Mutating an antibody Fv against a Priestia minor capsid protein

The target is a minor capsid protein from Priestia: MSIQDFIKFLKSFVSTPLYPNAFPATAPKQSIMVEVGQGLGSRGSISDVTLTLTVRAEQMGKAESISKDVINKLDGLTDEPIGESGQIVLIKSQQLVPSYLGKSDSDNHYYMNNFRVLVND

The starting Fv, numbered sequentially along each chain: VH: QVQLRESGPGLVKPSQTLSLTCTVSGDSNSKISPSWNWIRQRPGRGLEWIGYISRRGYTRYNPSLRSRIAISLETAKNQLSLRLSSVSAADTAIYYCARLVSYLSEEGFYSYFDFWGQGTLVTVSS VL: DIQMTQSPSSLSASVGDRVTITCRASHNVDDILNWYQQKPGKAPKLLIYAADRLQSGVPSRFSGSGSRTDFTLTISSLQPEDFAAYYCQQNLRYPRTFGQGTRLEIK

In silico complex, binder last:
Amino acid sequence: MSIQDFIKFLKSFVSTPLYPNAFPATAPKQSIMVEVGQGLGSRGSISDVTLTLTVRAEQMGKAESISKDVINKLDGLTDEPIGESGQIVLIKSQQLVPSYLGKSDSDNHYYMNNFRVLVND
Amino acid sequence: QVQLRESGPGLVKPSQTLSLTCTVSGDSNSKISPSWNWIRQRPGRGLEWIGYISRRGYTRYNPSLRSRIAISLETAKNQLSLRLSSVSAADTAIYYCARLVSYLSEEGFYSYFDFWGQGTLVTVSS
Amino acid sequence: DIQMTQSPSSLSASVGDRVTITCRASHNVDDILNWYQQKPGKAPKLLIYAADRLQSGVPSRFSGSGSRTDFTLTISSLQPEDFAAYYCQQNLRYPRTFGQGTRLEIK
């Protein structure tokens, strides 16, 4: 399961623009950075990964609102397709509310959400 | 407790569309996000998975039946439906709806059908 | 598709007997293998999940073992209510597939 597979999956649930691993210079002010990391879990054919979504916006309330919407849309998902033949077995939010990361030099506000994702590939 | 009940016509003519409803009642568990499945059992044969619909409306179908299947949700009525088009005698079966759950514990990963409806017989006969 | 092959297809046994039913997957299914019991005219009922985990309310005479491709269901001392059909089922890959079933009949 590649980060591109995760981006394609997320686009079906989230309308805010998504970018892998960084916010490119051409990214809109309201955008989401996506990171896929190693999770903690069982061995075998089921992958256990961490999905980190960092939301950026010029207004703190907007960044928070987008972040809360992401949690609501992803938490508890099961049996959802990903990639060509993969399946999201379970997505579990690691947070009840988004984590505020602060404001950048460009006056953007950042919120972070972590998810534990079980993927059957 | 979760309860499932299938309903629909017991007799369908060849080339018509078989249409079934499964009514879901009882508790939900917020830590489990189930998917709803249709499974059939043809006379003298074993169980055959037809397809599922997820809580968010995604469907996946058995490739052997995919071109003829439509599964949908009516969340306001706590119902899911199965439509199977262009039926023949080979589609005579008992049709079940079943809840699939998937769960990760410290000891491993689980995925199974925990609740089944009682089943409804559909006969395809001219 | 992952084919699930059960052996035997049918079996006659007496009350008190030890019964073993096998299930072989054509490809690795990890331990995501379930066993169901079906009595005539009834829906299937979950007995074992994750190859060896007993569902709540299932008598301890039932046990499961195996992993990857080879699995067994064992009934240590057969009771009259155990005469039924038994199905293994894998949930790792699509389509979800069942074994062809084993009928357990009174001798």
């Amino acid at each position: 399961m590649s980060i591109q597979d995760f981006i394609k999956f997320l686009k079906s649930f989230v309308s805010t623009p998504l970018y892998p691993n960084a916010f490119p210079a051409t990214a809109p002010k309201q955008s989401i950075m996506v990171e896929v990391g190693q999770g903690l879990g069982s061995r075998g054919s089921i992958s256990d990964v961490t999905l980190t979504l960092t939301v950026r916006a010029e207004q703190m309330g907007k960044a928070e609102s987008i972040s809360k919407d992401v949690i609501n849309k992803l938490d508890g998902l099961t049996d959802e397709p990903i990639g060509e033949s993969g399946q999201i077995v379970l997505i579990k939010s690691q947070q009840l509310v988004p984590s505020y990361l602060g404001k950048s030099d460009s006056d953007n506000h950042y919120y972070m959400n972590n998810f534990r994702v079980l993927v059957n590939d | 407790q979760v309860q499932l009940r299938e309903s629909g016509p017991g007799l369908v003519k060849p080339s018509q569309t078989l249409s079934l409803t499964c009514t879901v009642s009882g508790d939900s568990n917020s830590k489990i996000s189930p998917s709803w499945n249709w499974i059939r059992q043809r006379p003298g044969r074993g169980l055959e998975w037809i397809g599922y619909i997820s809580r968010r409306g995604y469907t996946r179908y058995n490739p052997s039946l995919r071109s003829r299947i439509a599964i949908s949700l009516e969340t306001a009525k706590n119902q899911l439906s199965l439509r199977l088009s262009s039926v023949s005698a080979a589609d005579t079966a008992i049709y079940y709806c079943a809840r699939l759950v998937s769960y990760l514990s410290e000891e491993g990963f689980y995925s199974y059908f925990d609740f089944w409806g009682q089943g409804t017989l559909v006969t395809v006969s001219s | 598709d992952i084919q699930m092959t059960q052996s035997p297809s049918s079996l006659s046994a007496s009350v008190g007997d030890r019964v073993t039913i096998t299930c072989r997957a054509s490809h690795n299914v990890d331990d995501i293998l379930n066993w169901y019991q079906q009595k005539p005219g009834k829906a299937p009922k979950l007995l074992i999940y994750a190859a060896d985990r007993l569902q709540s309310g299932v008598p301890s005479r039932f046990s499961g073992s195996g992993s990857r491709t080879d699995f067994t269901l064992t009934i240590s001392s057969l009771q009259p209510e155990d005469f039924a059909a038994y199905y293994c089922q894998q949930n790792l890959r699509y389509p979800r597939t069942f074994g062809q079933g084993t009928r357990l009949e009174i001798k």

Every structure and binding outcome here is a computed prediction, not a measurement.

Step 1 is VH Y52A/L104H plus VL R96S. VH Y52 (CDR-H2) rests on target D79 and hydrogen bonds to its backbone, VL R96 (CDR-L3) makes a salt bridge with D79, and VH L104 (CDR-H3) lies against target L118. The variant's affinity is estimated to be lower than that of the baseline, here the starting Fv. No reliable pose emerges. Stripping partners from D79 is a plausible cause, though the mutations can't be separated.

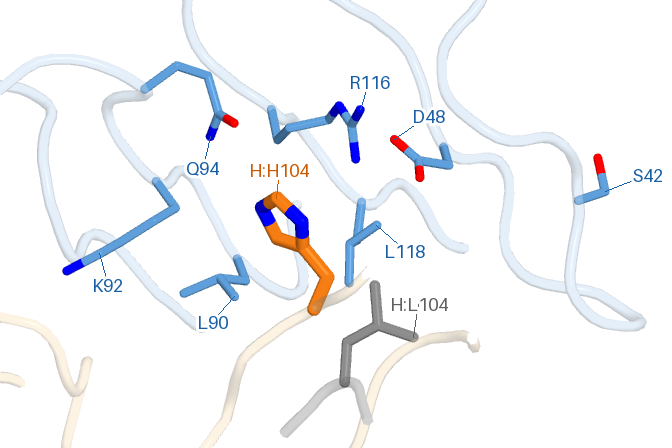
VH L104H near target K92, R116 and L118, with the old side chain gray, the new one orange and target residues blue. Dashes in these pictures mark polar contacts in a single prediction; only those that persist from model to model count as bonds in the text.

Step 2 is VH S102N in CDR-H3, where the serine only grazes target T78 and V89. Predicted binding goes up, and this becomes the baseline. The asparagine hydrogen bonds to T78 and to the backbone of V89, and leans on V89. Its longer amide probably reaches polar groups that serine falls short of.

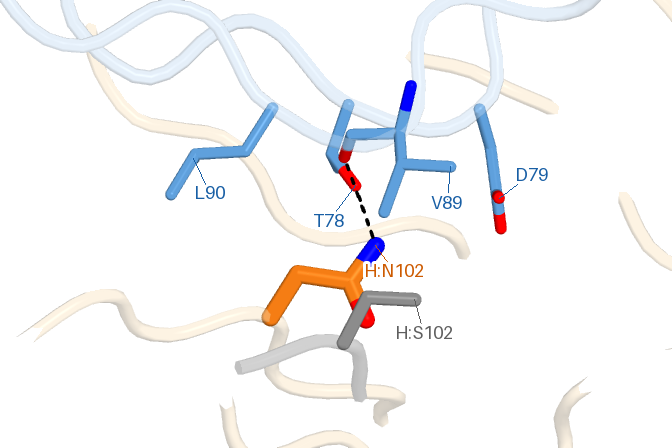
VH S102N with target T78, D79 and V89.

Step 3 is VH Y52K/R55K/S105Y. Y52 contacts target D79 and now Q87, R55 hydrogen bonds to the backbone of target K73, and S105 brushes target R43. According to the prediction, the variant binds worse than the baseline. VH K52 gains a salt bridge with D79 but lacks the tyrosine's hydrogen bonds, K55 holds no lasting contact, and Y105 merely skims target R116. The new charge pair apparently doesn't cover the losses.

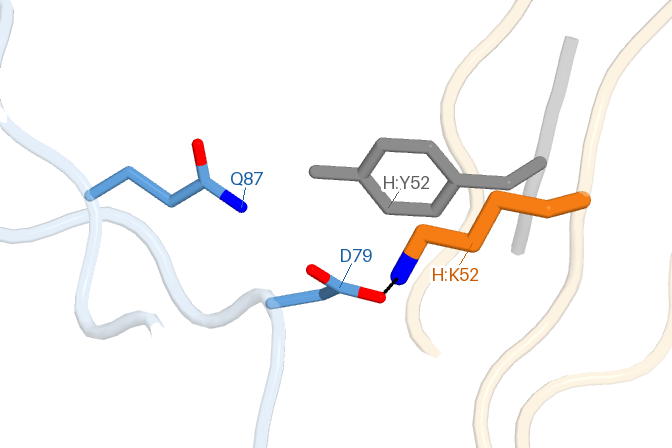
VH Y52K with target D79 and Q87.

Step 4 is VH Y103F/L104D plus VL R96N. VH Y103 hardly meets target L90, VH L104 sits on target L118 and bonds through its backbone to target K92, and VL R96 pairs with target D79. Estimated affinity falls far below the baseline's, with no trustworthy pose. Placing a charge against a leucine could be costly, as could losing the salt bridge. Steps 1 and 4 both replace VH L104 and VL R96, so neither shows which matters more.

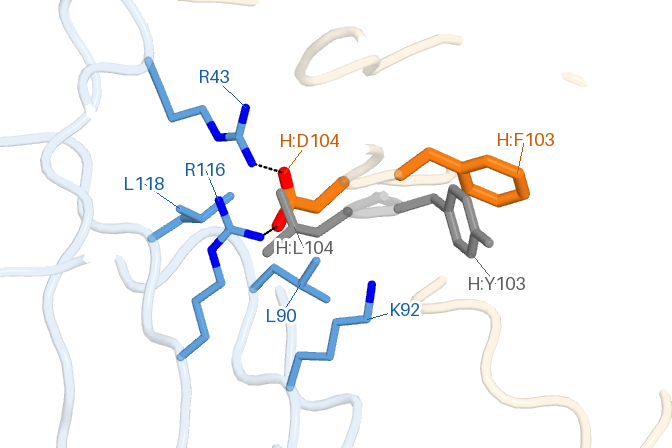
VH Y103F/L104D near target L90, K92 and L118.

Step 5 is VH G108E, at a CDR-H3 glycine that just brushes target R43. Predicted binding rises sharply, and the mutation is kept. The glutamate makes no steady contact, so a salt bridge with R43 can't be claimed. The pose shifts: VH Y52 trades its backbone bond at target D79 for bonds to T78, VH Y58 reaches target L77, and VH S35 leaves D79. The contacts don't explain the gain, though replacing glycine might stiffen the loop.

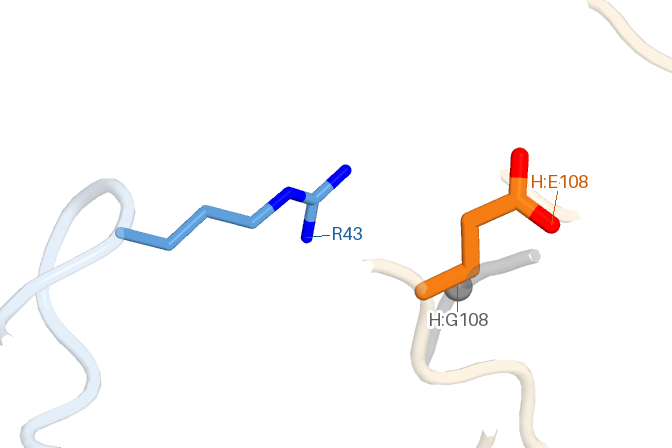
VH G108E near target R43.

Step 6 is VH R60Y in CDR-H2. In this baseline the arginine lies against target D79 and hydrogen bonds to its backbone. The model has the variant binding far worse than the baseline. The tyrosine only grazes target Q87, and the pose moves, undoing the contacts that VH Y52 and Y58 just gained. A long, positive hydrogen bond donor likely suits this acidic spot better than a rigid ring.

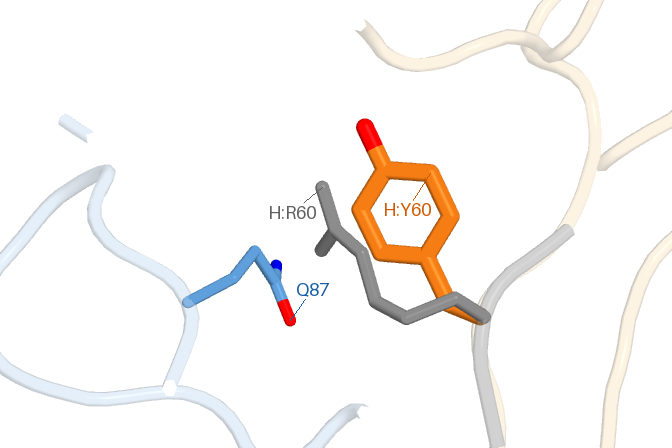
VH R60Y near target Q87, with the old binder laid onto the new pose.

Step 7 is VH P34A plus VL L92N/Y94F. VH P34 (CDR-H1) has no steady contact. In CDR-L3, L92 rests on target I46 and N120, while Y94 lies on target D79 and bonds through its backbone to Q87. Affinity is estimated to be higher than the baseline's, so all three carry forward. In a shifted pose, VL N92 hydrogen bonds to the backbone of target R43 and to both backbone and side chain of S45, while VH A34 and VL F94 barely reach the target. An amide suits the exposed polar groups of that target loop, making N92 the likeliest contributor, but nothing isolates it.

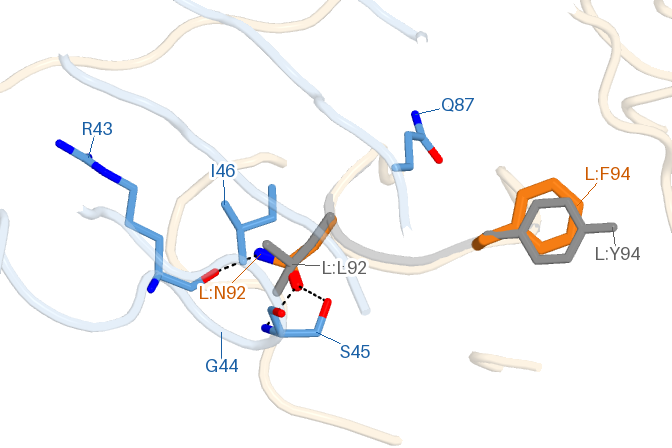
VL L92N/Y94F with target R43, G44, S45 and Q87, the old binder laid onto the new pose.

Step 8 is VH Y58I in CDR-H2, where the ring covers target E80 and P81. Predicted binding goes down, so the tyrosine stays. Isoleucine keeps P81 but misses E80, and VH S54 slips off target D79. The shorter, branched side chain probably can't span the same surface.

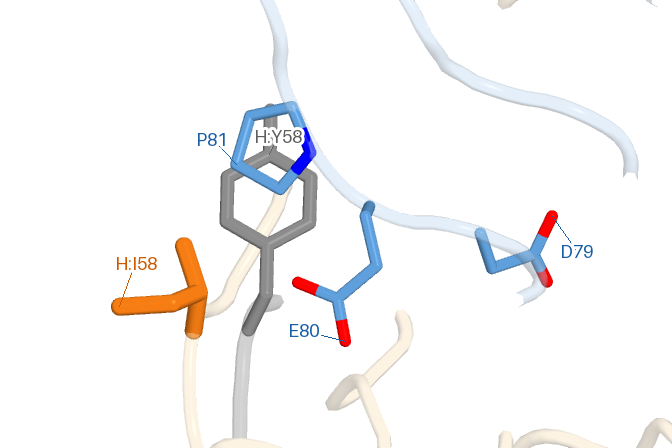
VH Y58I with target E80 and P81.

Step 9 is VH S35N in CDR-H1. The serine nestles against target D79 and hydrogen bonds to it. According to the prediction, the variant binds worse than the baseline. Asparagine keeps a hydrogen bond but loses the close fit, and despite some gains nearby, VH S54 comes off D79 and VH Y58 off target E80. The extra bulk may disturb an already crowded site.

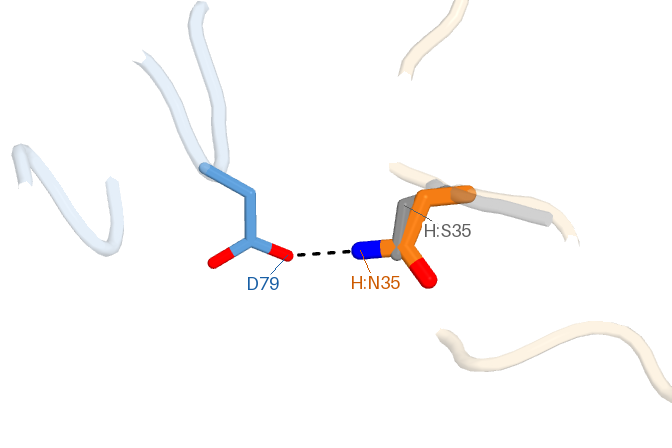
VH S35N with target D79.

Step 10 is VH Y103I, at a CDR-H3 position in only glancing contact with target L90. Estimated affinity is close to that of the baseline, which stays. Isoleucine touches L90 just as lightly, and at target R116 a salt bridge from VH E107 replaces a backbone bond from VH E106. The ring seems to contribute little.

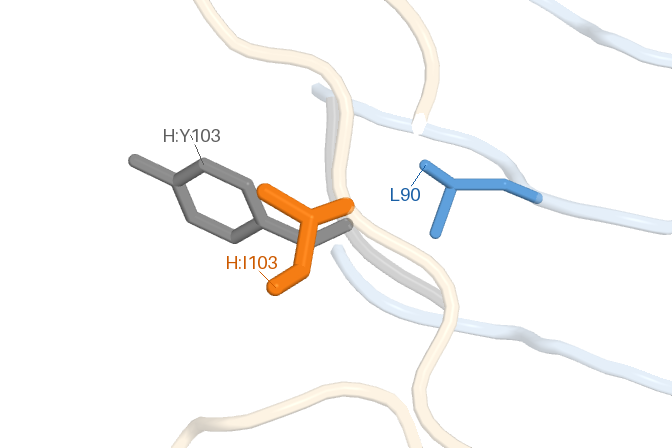
VH Y103I near target L90.

Step 11 is VH S54D plus VL D30W/F94Y. VH S54 touches target D79 and hydrogen bonds to E80, VL D30 (CDR-L1) rests on target R43, and VL F94 skims target N120. Predicted binding drops steeply. The pose shifts, with VL W30 spreading over target G44, S45 and I46 and VL Y94 regaining its earlier contacts, while VH D54 loses its hold. Repulsion from D79 and E80 is a reasonable suspect, although the tryptophan could also be displacing the Fv.

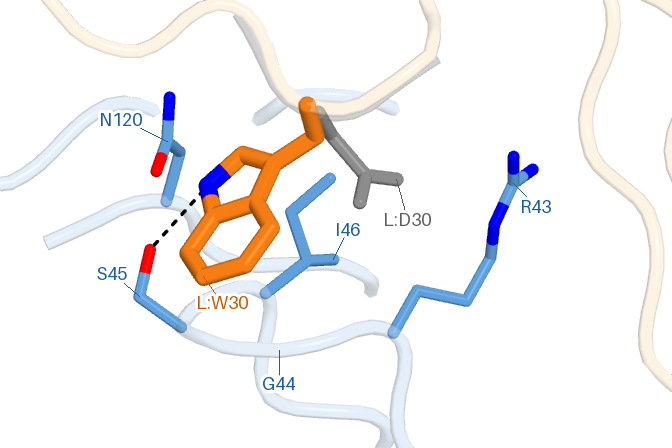
VL D30W with target R43, G44, S45 and I46, the old binder laid onto the new pose.

Step 12 is VH R55K/N102S/E107D. R55 now just grazes target E80, N102 hydrogen bonds to target T78 and V89, and E107 lies on target L40 with a backbone bond to R43. The variant is predicted to bind about as well as the baseline, which is retained. VH K55 stays marginal and S102 loses the asparagine's bonds, while D107 keeps the old contacts and adds a salt bridge with target R116. That may offset the loss, or N102 may matter less in this pose than in step 2.

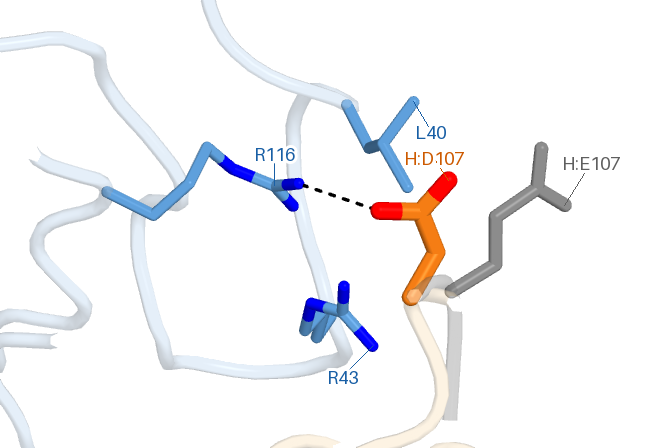
VH E107D with target L40, R43 and R116.

Step 13 is VH Y58R/F109E plus VL N91S. VH Y58 covers target E80 and P81, VH F109 (CDR-H3) sits against target R43, V89 and L118, and VL N91 brushes target I46. Affinity is estimated to be far lower than the baseline's. In a shifted pose, VH R58 touches target F13 and pairs with E80 but leaves P81, VH E109 retains only L118, and VL S91 has no steady contact. Swapping a ring for a carboxylate on a largely hydrophobic patch is probably expensive, though the blame may be shared.

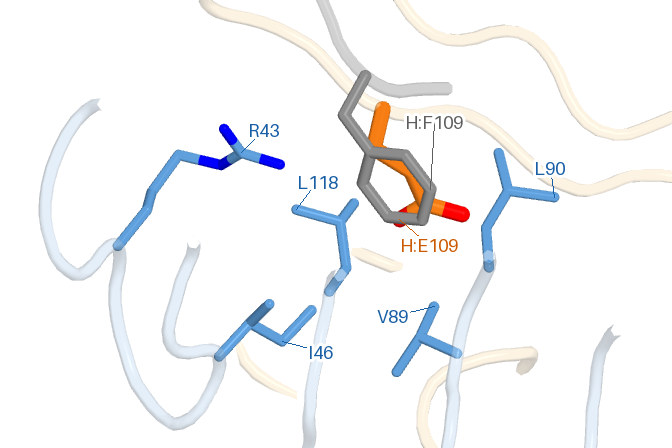
VH F109E with target R43, V89 and L118.

Step 14 is VH S33A in CDR-H1. The serine fits against target G76 and T78 and hydrogen bonds to the G76 backbone. Predicted binding stays about level, and the baseline stands. Alanine gives up the bond but still touches both residues, suggesting that the hydroxyl is dispensable.

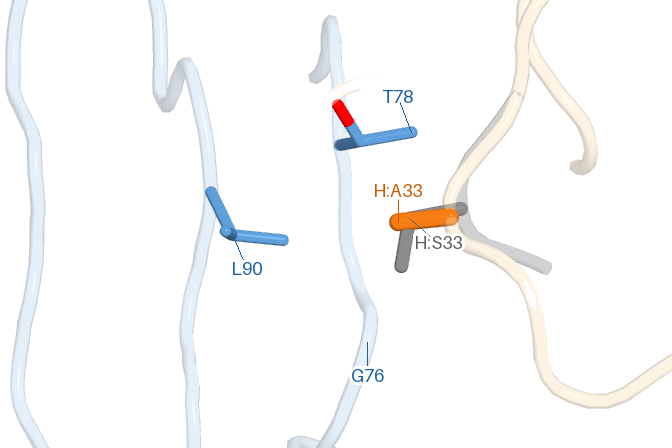
VH S33A with target G76 and T78.

Step 15 is VH S33R, replacing that same serine beside target G76 and T78. According to the prediction, the variant binds far worse than the baseline. Arginine forms a salt bridge with target D75 and touches G76 and L90, but loses T78 and the backbone bond. Since alanine does without that bond, bulk or charge is the likelier problem.

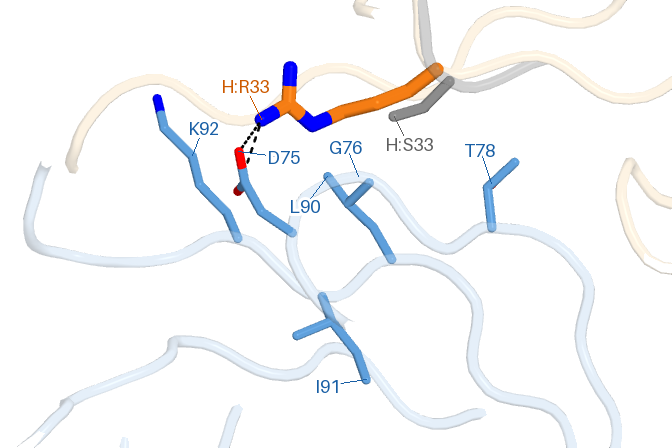
VH S33R with target D75, G76, T78 and L90.

The best design overall is the one from step 7, carrying VH P34A/S102N/G108E and VL L92N/Y94F. It has a confidently modelled interface and is predicted to bind far better than the starting Fv.

Its sequence: VH: QVQLRESGPGLVKPSQTLSLTCTVSGDSNSKISASWNWIRQRPGRGLEWIGYISRRGYTRYNPSLRSRIAISLETAKNQLSLRLSSVSAADTAIYYCARLVNYLSEEEFYSYFDFWGQGTLVTVSS VL: DIQMTQSPSSLSASVGDRVTITCRASHNVDDILNWYQQKPGKAPKLLIYAADRLQSGVPSRFSGSGSRTDFTLTISSLQPEDFAAYYCQQNNRFPRTFGQGTRLEIK

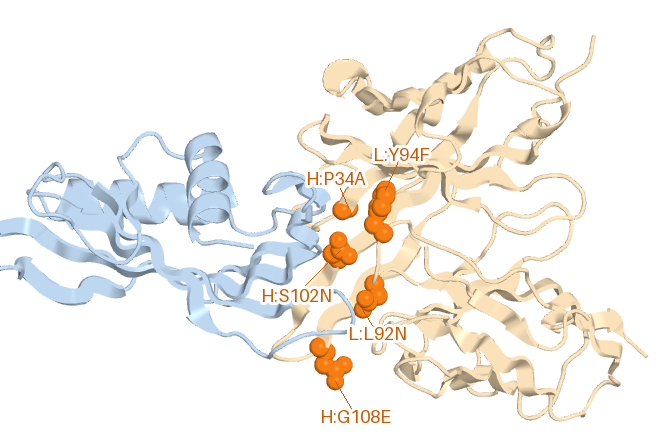
The final complex, with the target pale blue, the binder pale orange and side chains that differ from the start as orange spheres.

So what does this target want? The predictions favor surrounding target D79 and E80 with hydrogen bond donors and positive charge: serines at VH 35 and 54, tyrosine at VH 52, and arginines at VH 60 and VL 96. They also favor tyrosine at VH 58 over target P81, and a small residue at VH 33 against target G76 and T78. Of these positions, only VH 33, 35, 58 and 60 are tested alone.

In CDR-H3, the predictions favor asparagine at VH 102 for target T78 and V89, and glutamate over glycine at VH 108, for reasons that remain unclear. With less direct support, they favor hydrophobic side chains at VH 104 and 109 along the target strands, and asparagine at VL 92 for the target loop from R43 to S45. VH 103 tolerates isoleucine.

They argue against enlarging VH 33 or 35 and, more tentatively, against acids at VH 54, 104 or 109. Be wary of giving up a good fit for a salt bridge, since the variants that add one at VH 33, 52 or 58 are all predicted to bind worse.